# Fitting a minibinder to a DUF4314 domain-containing protein

This site on a DUF4314 domain-containing protein mixes acidic and hydrophobic side chains, mostly on loops. A binder must cover the greasy patches without leaving buried carboxylates or backbone groups short of polar partners. All structures and outcomes here come from computational predictions of the interface, not from measurement.

Target: MRFPNKETVERVRKAYPVGCRVELVQMDDEQAPPVGTKGTVRGVDDTASIMVRWDTGSGLNVVYGVDNCRKLDAVTITCYGSTEVWDSRKEAADFYLRAIAGSEGSECERYTKIYTELLMGKEVCTDE

Starting binder: NSLIEIIRSLDEDDDEFYYFFKDNKLLSEEQIERFKKLKDDEERLKFLRRHGPGPFDGYFEKLQ

In silico complex, binder last:
């Protein structure tokens, strides 16, 4: 039998939770999205393949042991009532550090809270 | 039972493969045509894993 065992399926399912952001590394298929395409995990199937909604609209799965993707260090930020997903915590942190430097008063305090939460590793960061 | 056993239990006649995948909404007609052209079961399994709807155990239950 060539399918991954239940232990492997469970390990992959824990590593790629629903909502996790990923980037395509390798997929040899005529219909594959381009390498570097980002997507959101919908789940992991009973063959340990990662089900992804690619940002291009593709729904191709990442086949365990055949195709490759990588997890993104993504973070959700709510600031002044606006919620955005950043696919890079580092880029978000760089942005909010500059926002702190260019602001005063309550605006600065709100950016500082977001920046602090980014450094703490929170998945969801808010200004209040 | 595994997806491999399910595939091997299906008649390789084009009509049976066509109706199984079409009736269960597993693949589009374009995907079925690509599937038919694959040369061995390993390639077919990779194709189904990549292009399929995901939970394969549900297909086995439908066949019983």
């Amino acid at each position: 039998m060539r399918f991954p065992n239940k232990e492997t399926v469970e390990r992959v399912r824990k590593a790629y939770p629903v909502g996790c952001r990923v980037e395509l590394v390798q997929m040899d298929d005529e219909q594959a999205p381009p390498v570097g395409t980002k997507g959101t995990v919908r789940g992991v199937d009973d063959t340990a393949s990662i089900m992804v909604r690619w940002d291009t609209g593709s729904g191709l799965n990442v086949v365990y042991g055949v195709d490759n993707c990588r997890k993104l260090d993504a973070v959700t930020i709510t600031c002044y009532g606006s919620t955005e997903v950043w696919d890079s915590r580092k880029e978000a942190a760089d942005f909010y550090l500059r926002a702190i430097a260019g602001s005063e008063g309550s605006e600065c305090e709100r950016y500082t809270k977001i920046y602090t939460e980014l450094l703490m590793g929170k998945e969801v960061c808010t200004d209040e | 039972n595994s997806l491999i056993e399910i595939i091997r239990s299906l008649d390789e006649d084009d009509d049976e493969f066509y109706y199984f995948f079409k009736d269960n909404k597993l693949l589009s007609e374009e995907q079925i045509e690509r599937f038919k052209k694959l040369k061995d079961d390993e390639e077919r399994l990779k194709f189904l894993r990549r292009h399929g709807p995901g939970p394969f155990d549900g297909y086995f239950e439908k066949l019983q």

This helical, 64-residue design is the first running best, and only improvements are carried forward. Residues belong to the binder unless marked as the target's.

## Mutant 1

Q: What do Leu3 to Lys and Asp57 to Ile do to predicted binding?

A: Nothing. Position 3 leaves target Phe3, while Ile57 settles against target Phe3, Asp46 and Thr47. The loss and gain may cancel.

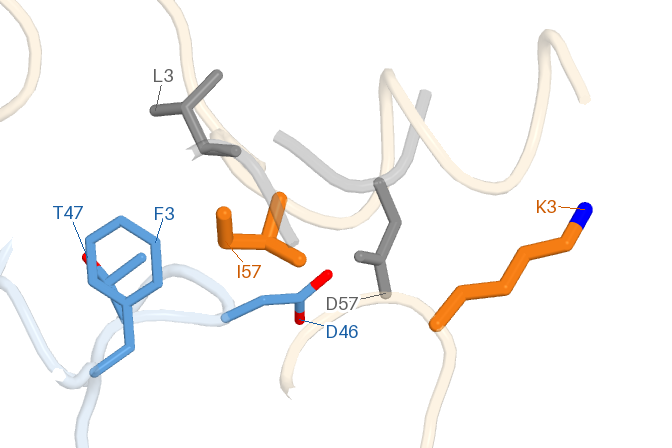
Leu3 to Lys and Asp57 to Ile, with old side chains gray, new ones orange, and target Phe3, Asp46 and Thr47 blue. These views use one predicted model apiece and draw its polar contacts as dashes; the text follows the consensus of the predictions, so the two can differ.

## Mutant 2

Q: If the running best acquires Arg50 to Asn and Gly52 to Thr, which way does predicted binding move?

A: Sharply downward, with no reliable bound arrangement. Arg50 normally forms salt bridges with target Asp29 and Asp67 and lies against target Met27, Leu60 and Val63. Short, neutral Asn probably cannot substitute, though Thr52 may share the blame.

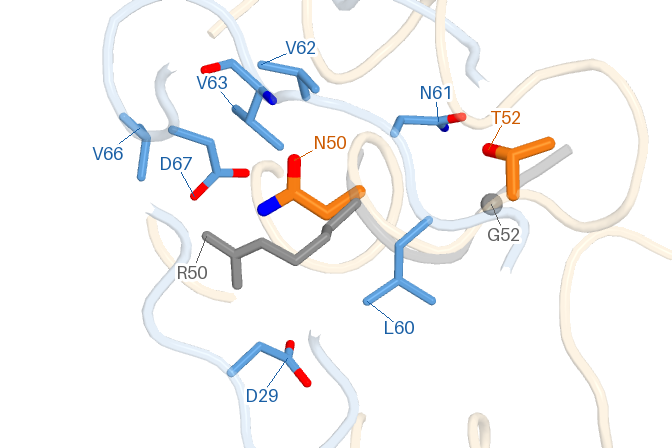
Arg50 to Asn and Gly52 to Thr, overlaid on the earlier pose, near target Asp29, Asn61 and Asp67.

## Mutant 3

Q: Do Glu42 to Asp and Arg50 to Trp leave predicted binding better or worse?

A: Far worse, and the binder cannot be placed with confidence. Glu42 only grazes the target, so the likelier cause is bulky, uncharged Trp replacing an arginine paired with acids.

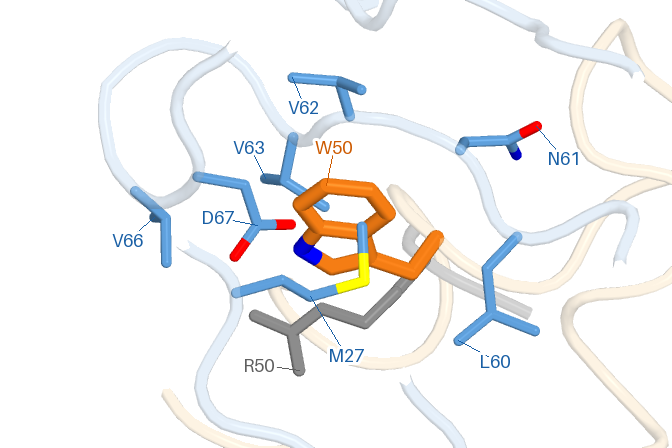
Arg50 to Trp, overlaid on the earlier pose, near target Met27, Leu60 and Asp67.

## Mutant 4

Q: Does Tyr59 to Phe weaken predicted binding?

A: No, it is essentially unchanged. Neither ring holds a target contact, and His51 loses its hydrogen bond to target Gln31 at no apparent cost.

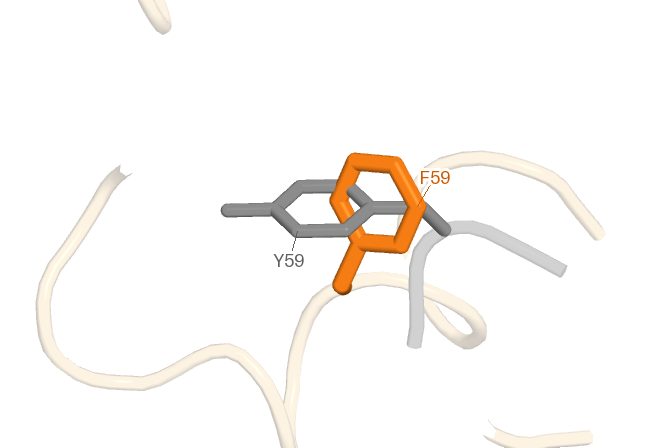
Tyr59 to Phe, with no target residue nearby.

## Mutant 5

Q: What is the predicted binding consequence of Glu30 to Lys?

A: None. Neither side chain steadily engages the target, which may be why reversing the charge gains nothing, even at an acidic site.

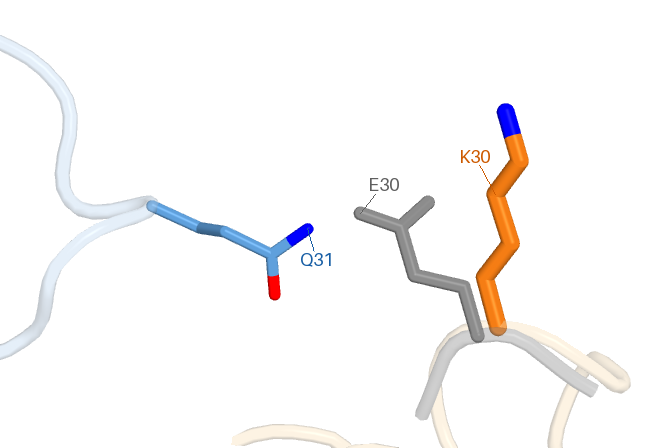
Glu30 to Lys beside target Gln31.

## Mutant 6

Q: With Tyr19 to Asn, where is binding expected to move?

A: Upward, and this becomes the running best. Neither residue, in helix 2, keeps a target contact, and His51 loses its hydrogen bond to target Gln31. The contacts do not explain the gain.

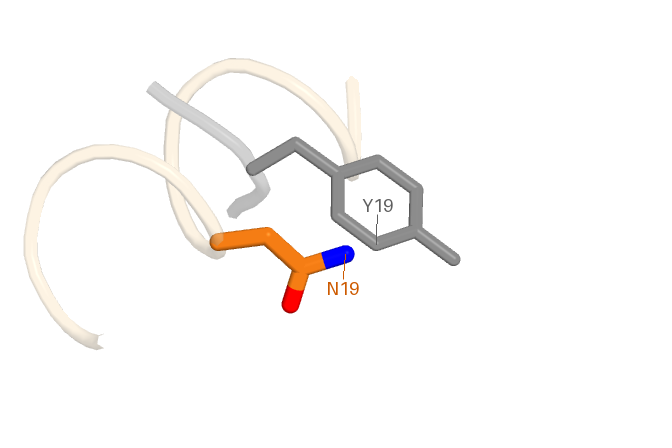
Tyr19 to Asn, with no target residue nearby.

## Mutant 7

Q: Is modelled binding better or worse with Arg50 to Lys and Pro55 to Arg?

A: Worse. Lys50 keeps the packing and the salt bridge to target Asp67, but trades the bridge to target Asp29 for a hydrogen bond to the backbone of target Asp28. Its amine may span the acids less well than arginine's broad guanidinium. Losing the loop's rigid proline could also matter.

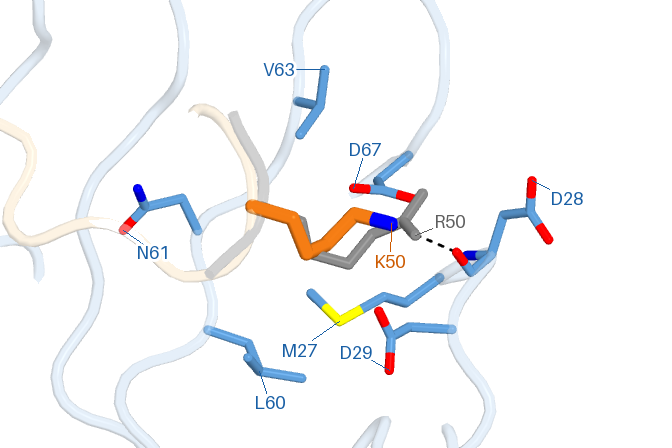
Arg50 to Lys among target Asp28, Asp29 and Asp67.

## Mutant 8

Q: Do Glu42 to Pro and Lys46 to Arg make predicted binding weaker?

A: Yes, weaker. Arg46 rests on target Val66 as lysine does, while position 42 loses its packing against target Met1. Proline, lacking a backbone NH, may also disturb helix 4.

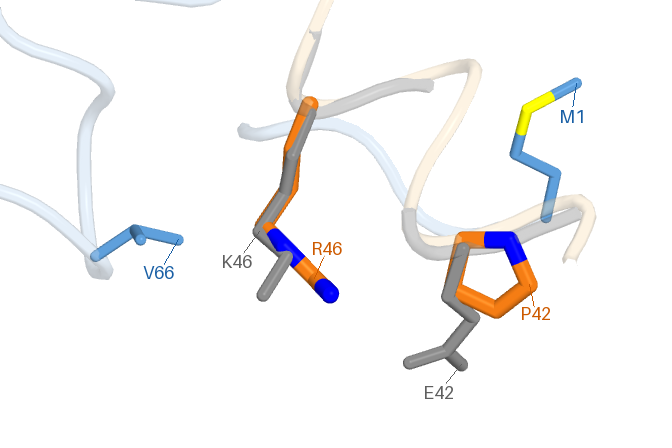
Glu42 to Pro and Lys46 to Arg with target Met1 and Val66.

## Mutant 9

Q: Briefly, what is the predicted effect of Leu3 to Ile and Arg50 to Asp?

A: A steep decline, with no trustworthy bound structure. Ile is a conservative replacement beside target Phe3, so suspicion falls on Asp50, which target Asp29 and Asp67 would likely repel.

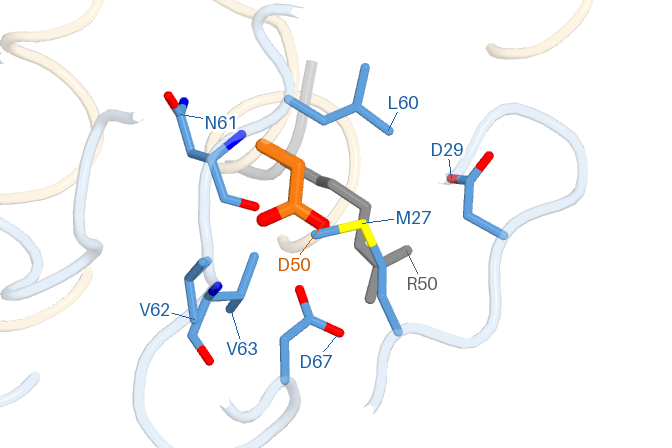
Arg50 to Asp, overlaid on the earlier pose, near target Asp29 and Asp67.

## Mutant 10

Q: Suppose the running best takes Tyr59 to Phe and Phe60 to Leu. Where does computed binding go?

A: Upward, and both are kept. Neither helix 5 position engages the target before or after, so contacts offer no explanation. Phe59 alone is neutral in an earlier background, which suggests Leu60 or the combination.

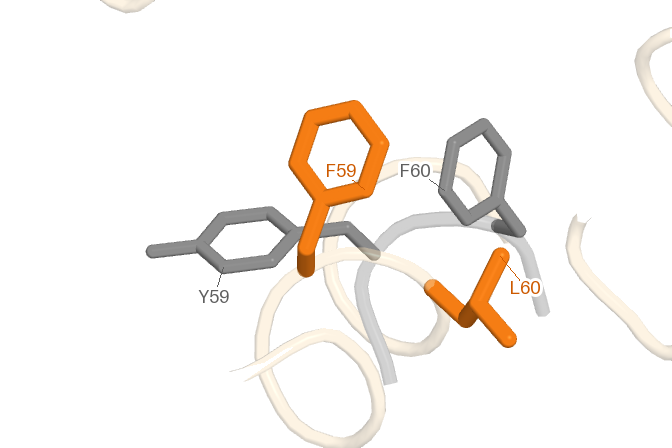
Tyr59 to Phe and Phe60 to Leu, with no target residue nearby.

## Mutant 11

Q: Does Leu63 to Ile leave predicted binding better or worse?

A: Neither; it looks about equal. These similar side chains in helix 5 both lack a lasting target contact.

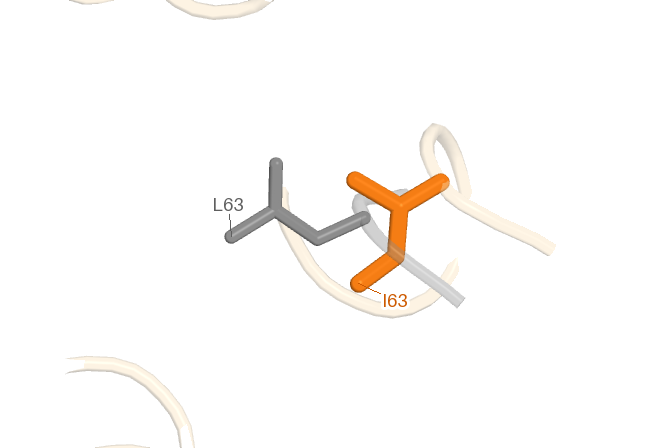
Leu63 to Ile, with the old binder overlaid on the new pose and no target residue nearby.

## Mutant 12

Q: Do Arg34 to Asn and Lys46 to Met weaken modelled binding?

A: Yes. Arg34, in helix 3, forms salt bridges with target Asp29 and Glu30 and a hydrogen bond with target Gln31, which Asn merely brushes. Arg49 also loses its hydrogen bonding to target Thr47. These losses probably outweigh Met46's added packing against target Val63.

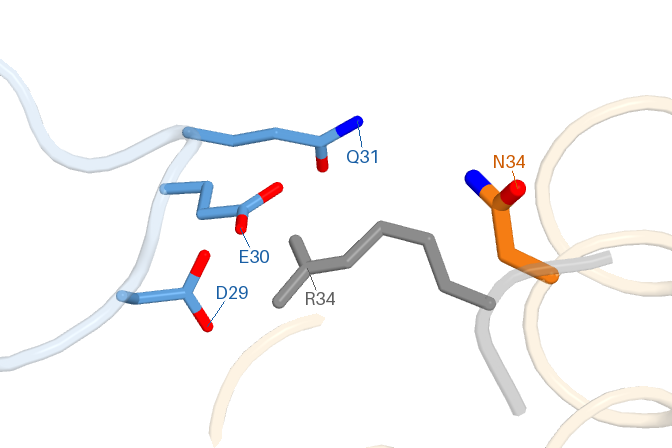
Arg34 to Asn facing target Asp29, Glu30 and Gln31.

## Mutant 13

Q: What is predicted for Leu3 to Pro, Leu45 to Ile and Lys46 to Leu?

A: Improvement, and all three are kept. Pro3 meets target Phe3, which Leu3 no longer holds in this background. Ile45 stays against target Met1 and Phe3, and Leu46 covers target Val63 as well as Val66. Phe56 also reaches target Phe3. Fuller hydrophobic coverage plausibly helps, but no mutation can be credited alone.

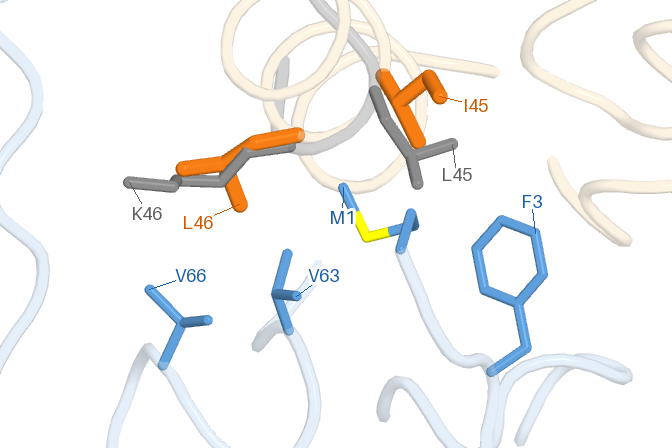
Leu45 to Ile and Lys46 to Leu with target Met1, Phe3, Val63 and Val66.

## Mutant 14

Q: Which way do Glu42 to Asp and Gly52 to Met move predicted binding?

A: Upward, and both are carried forward. Asp42 gives up target Met1, while Met52 retains glycine's backbone hydrogen bond to target Asn61. Nearby, Pro55 now rests on target Met51, and Phe56's backbone hydrogen bond shifts from target Asp46 to Asp45. The benefit may come indirectly, from a reseated loop.

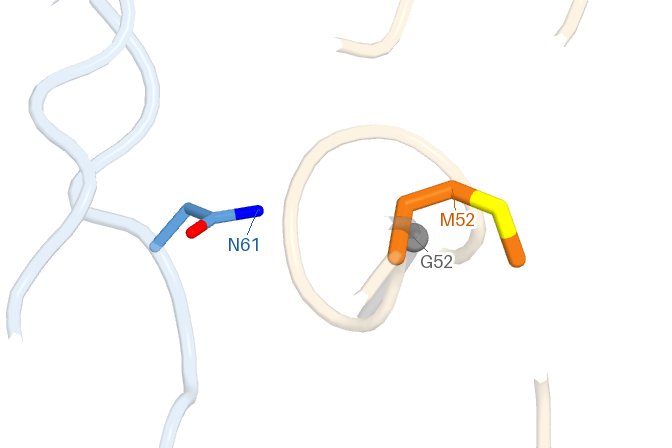
Gly52 to Met beside target Asn61.

## Mutant 15

Q: Is binding expected to be better or worse with Tyr18 to Leu and Gln31 to Asp?

A: Far worse. Position 18 has no steady target contact, position 31 only skims the surface, and the new Pro55 and Phe56 contacts disappear. That scarcely explains so large a drop. Asp31 may be repelled by the target's acidic loop, or Tyr18 may support the binder's fold.

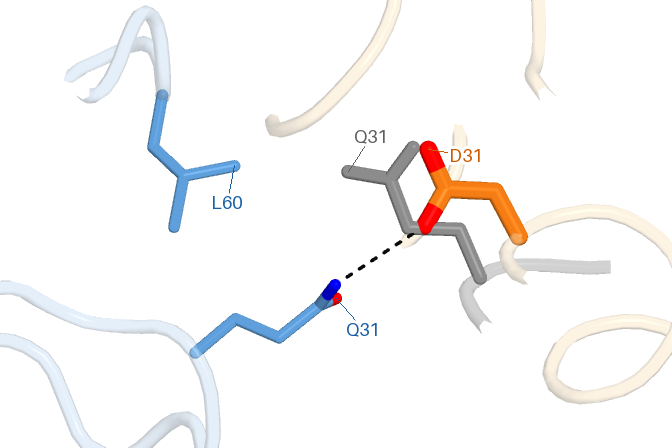
Binder Gln31 to Asp near target Gln31 and Leu60.

## Mutant 16

Q: Do Pro3 to Lys and Pro53 to Lys give weaker predicted binding?

A: Yes, weaker. Lys3 still lies against target Phe3, and position 53 loses only a glancing touch with target Arg42. The contacts say little; lost proline rigidity is one possibility.

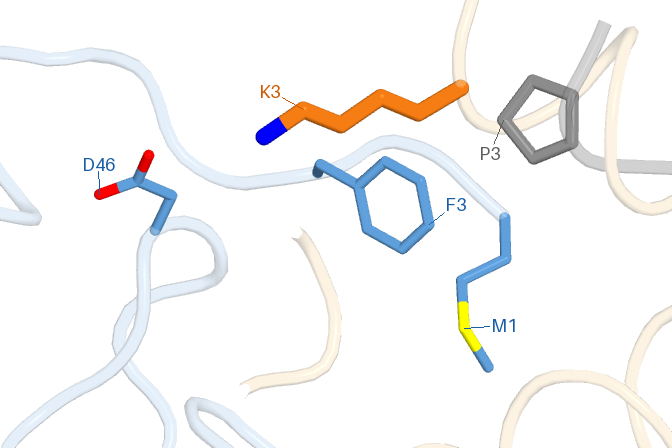
Pro3 to Lys with target Met1, Phe3 and Asp46.

## Mutant 17

Q: What change in computed binding follows Glu30 to Tyr and Asp57 to Tyr?

A: None. Tyr30 gains a hydrogen bond to target Glu30. Tyr57 removes a negative charge near target Asp45 and Asp46 and adds packing against target Phe3 and Thr47. However, Pro55 leaves target Met51, which may offset these gains.

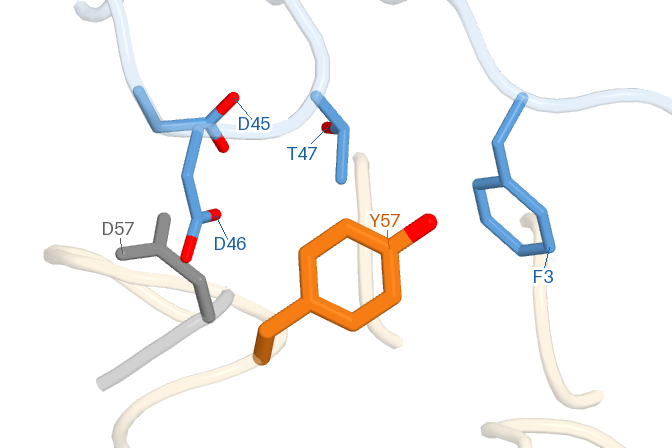
Asp57 to Tyr among target Phe3, Asp45, Asp46 and Thr47.

## Mutant 18

Q: If the running best acquires Arg50 to Lys and Pro55 to Ala, where does predicted binding move?

A: Downward, although Lys50 keeps arginine's contacts, salt bridges included. Ala55 loses target Met51, Met52 loses its backbone bond to target Asn61, and Pro3 and Phe56 leave target Phe3. A looser loop may be responsible, but the two mutations cannot be separated.

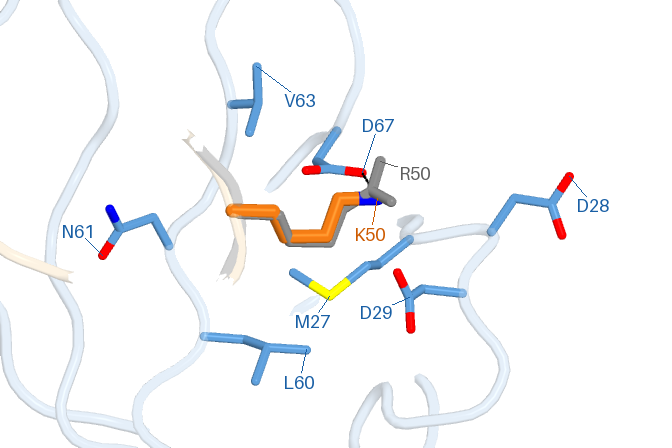
Arg50 to Lys among target Met27, Asp29, Asn61 and Asp67.

## What this target wants

The overall best is mutant 14, predicted to bind far better than the start. It carries Pro3, Asn19, Asp42, Ile45, Leu46, Met52, Phe59 and Leu60.

Final binder: NSPIEIIRSLDEDDDEFYNFFKDNKLLSEEQIERFKKLKDDDERILFLRRHMPGPFDGFLEKLQ

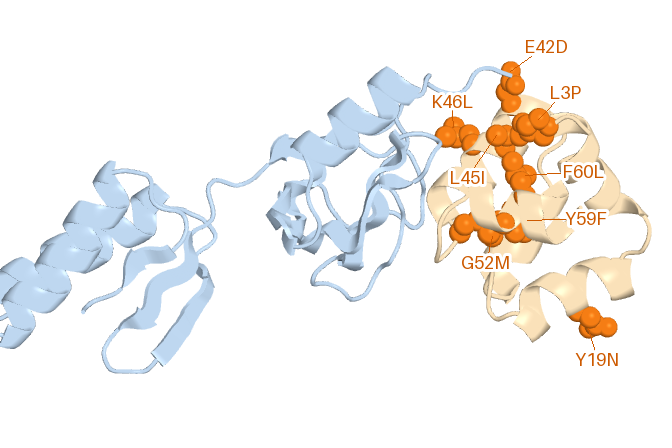
The final complex, with the target pale blue, the binder pale orange and side chains that differ from the start as orange spheres.

The predictions favor arginines that reach the target's acids: Arg50 for target Asp29 and Asp67, and Arg34 for target Asp29 and Glu30. His51 adds a hydrogen bond to target Asp29, and the backbones of Arg49, Arg50 and Met52 hold target Asn61.

Around this polar center, they favor nonpolar side chains: Pro3, Ile45 and Phe56 on target Phe3, Leu46 on target Val63 and Val66, and Pro55 on target Met51. Positions off the interface, such as 19, also matter, while extra packing at 57 brings no net gain in the pairings tried.

They disfavor replacing Arg50, especially with a neutral or acidic residue. Shortening Arg34, removing Pro53 or Pro55, placing proline at 42, and combining Leu18 with Asp31 also accompany weaker predicted binding. Each warning comes from paired mutations, so blame on any single residue remains an inference.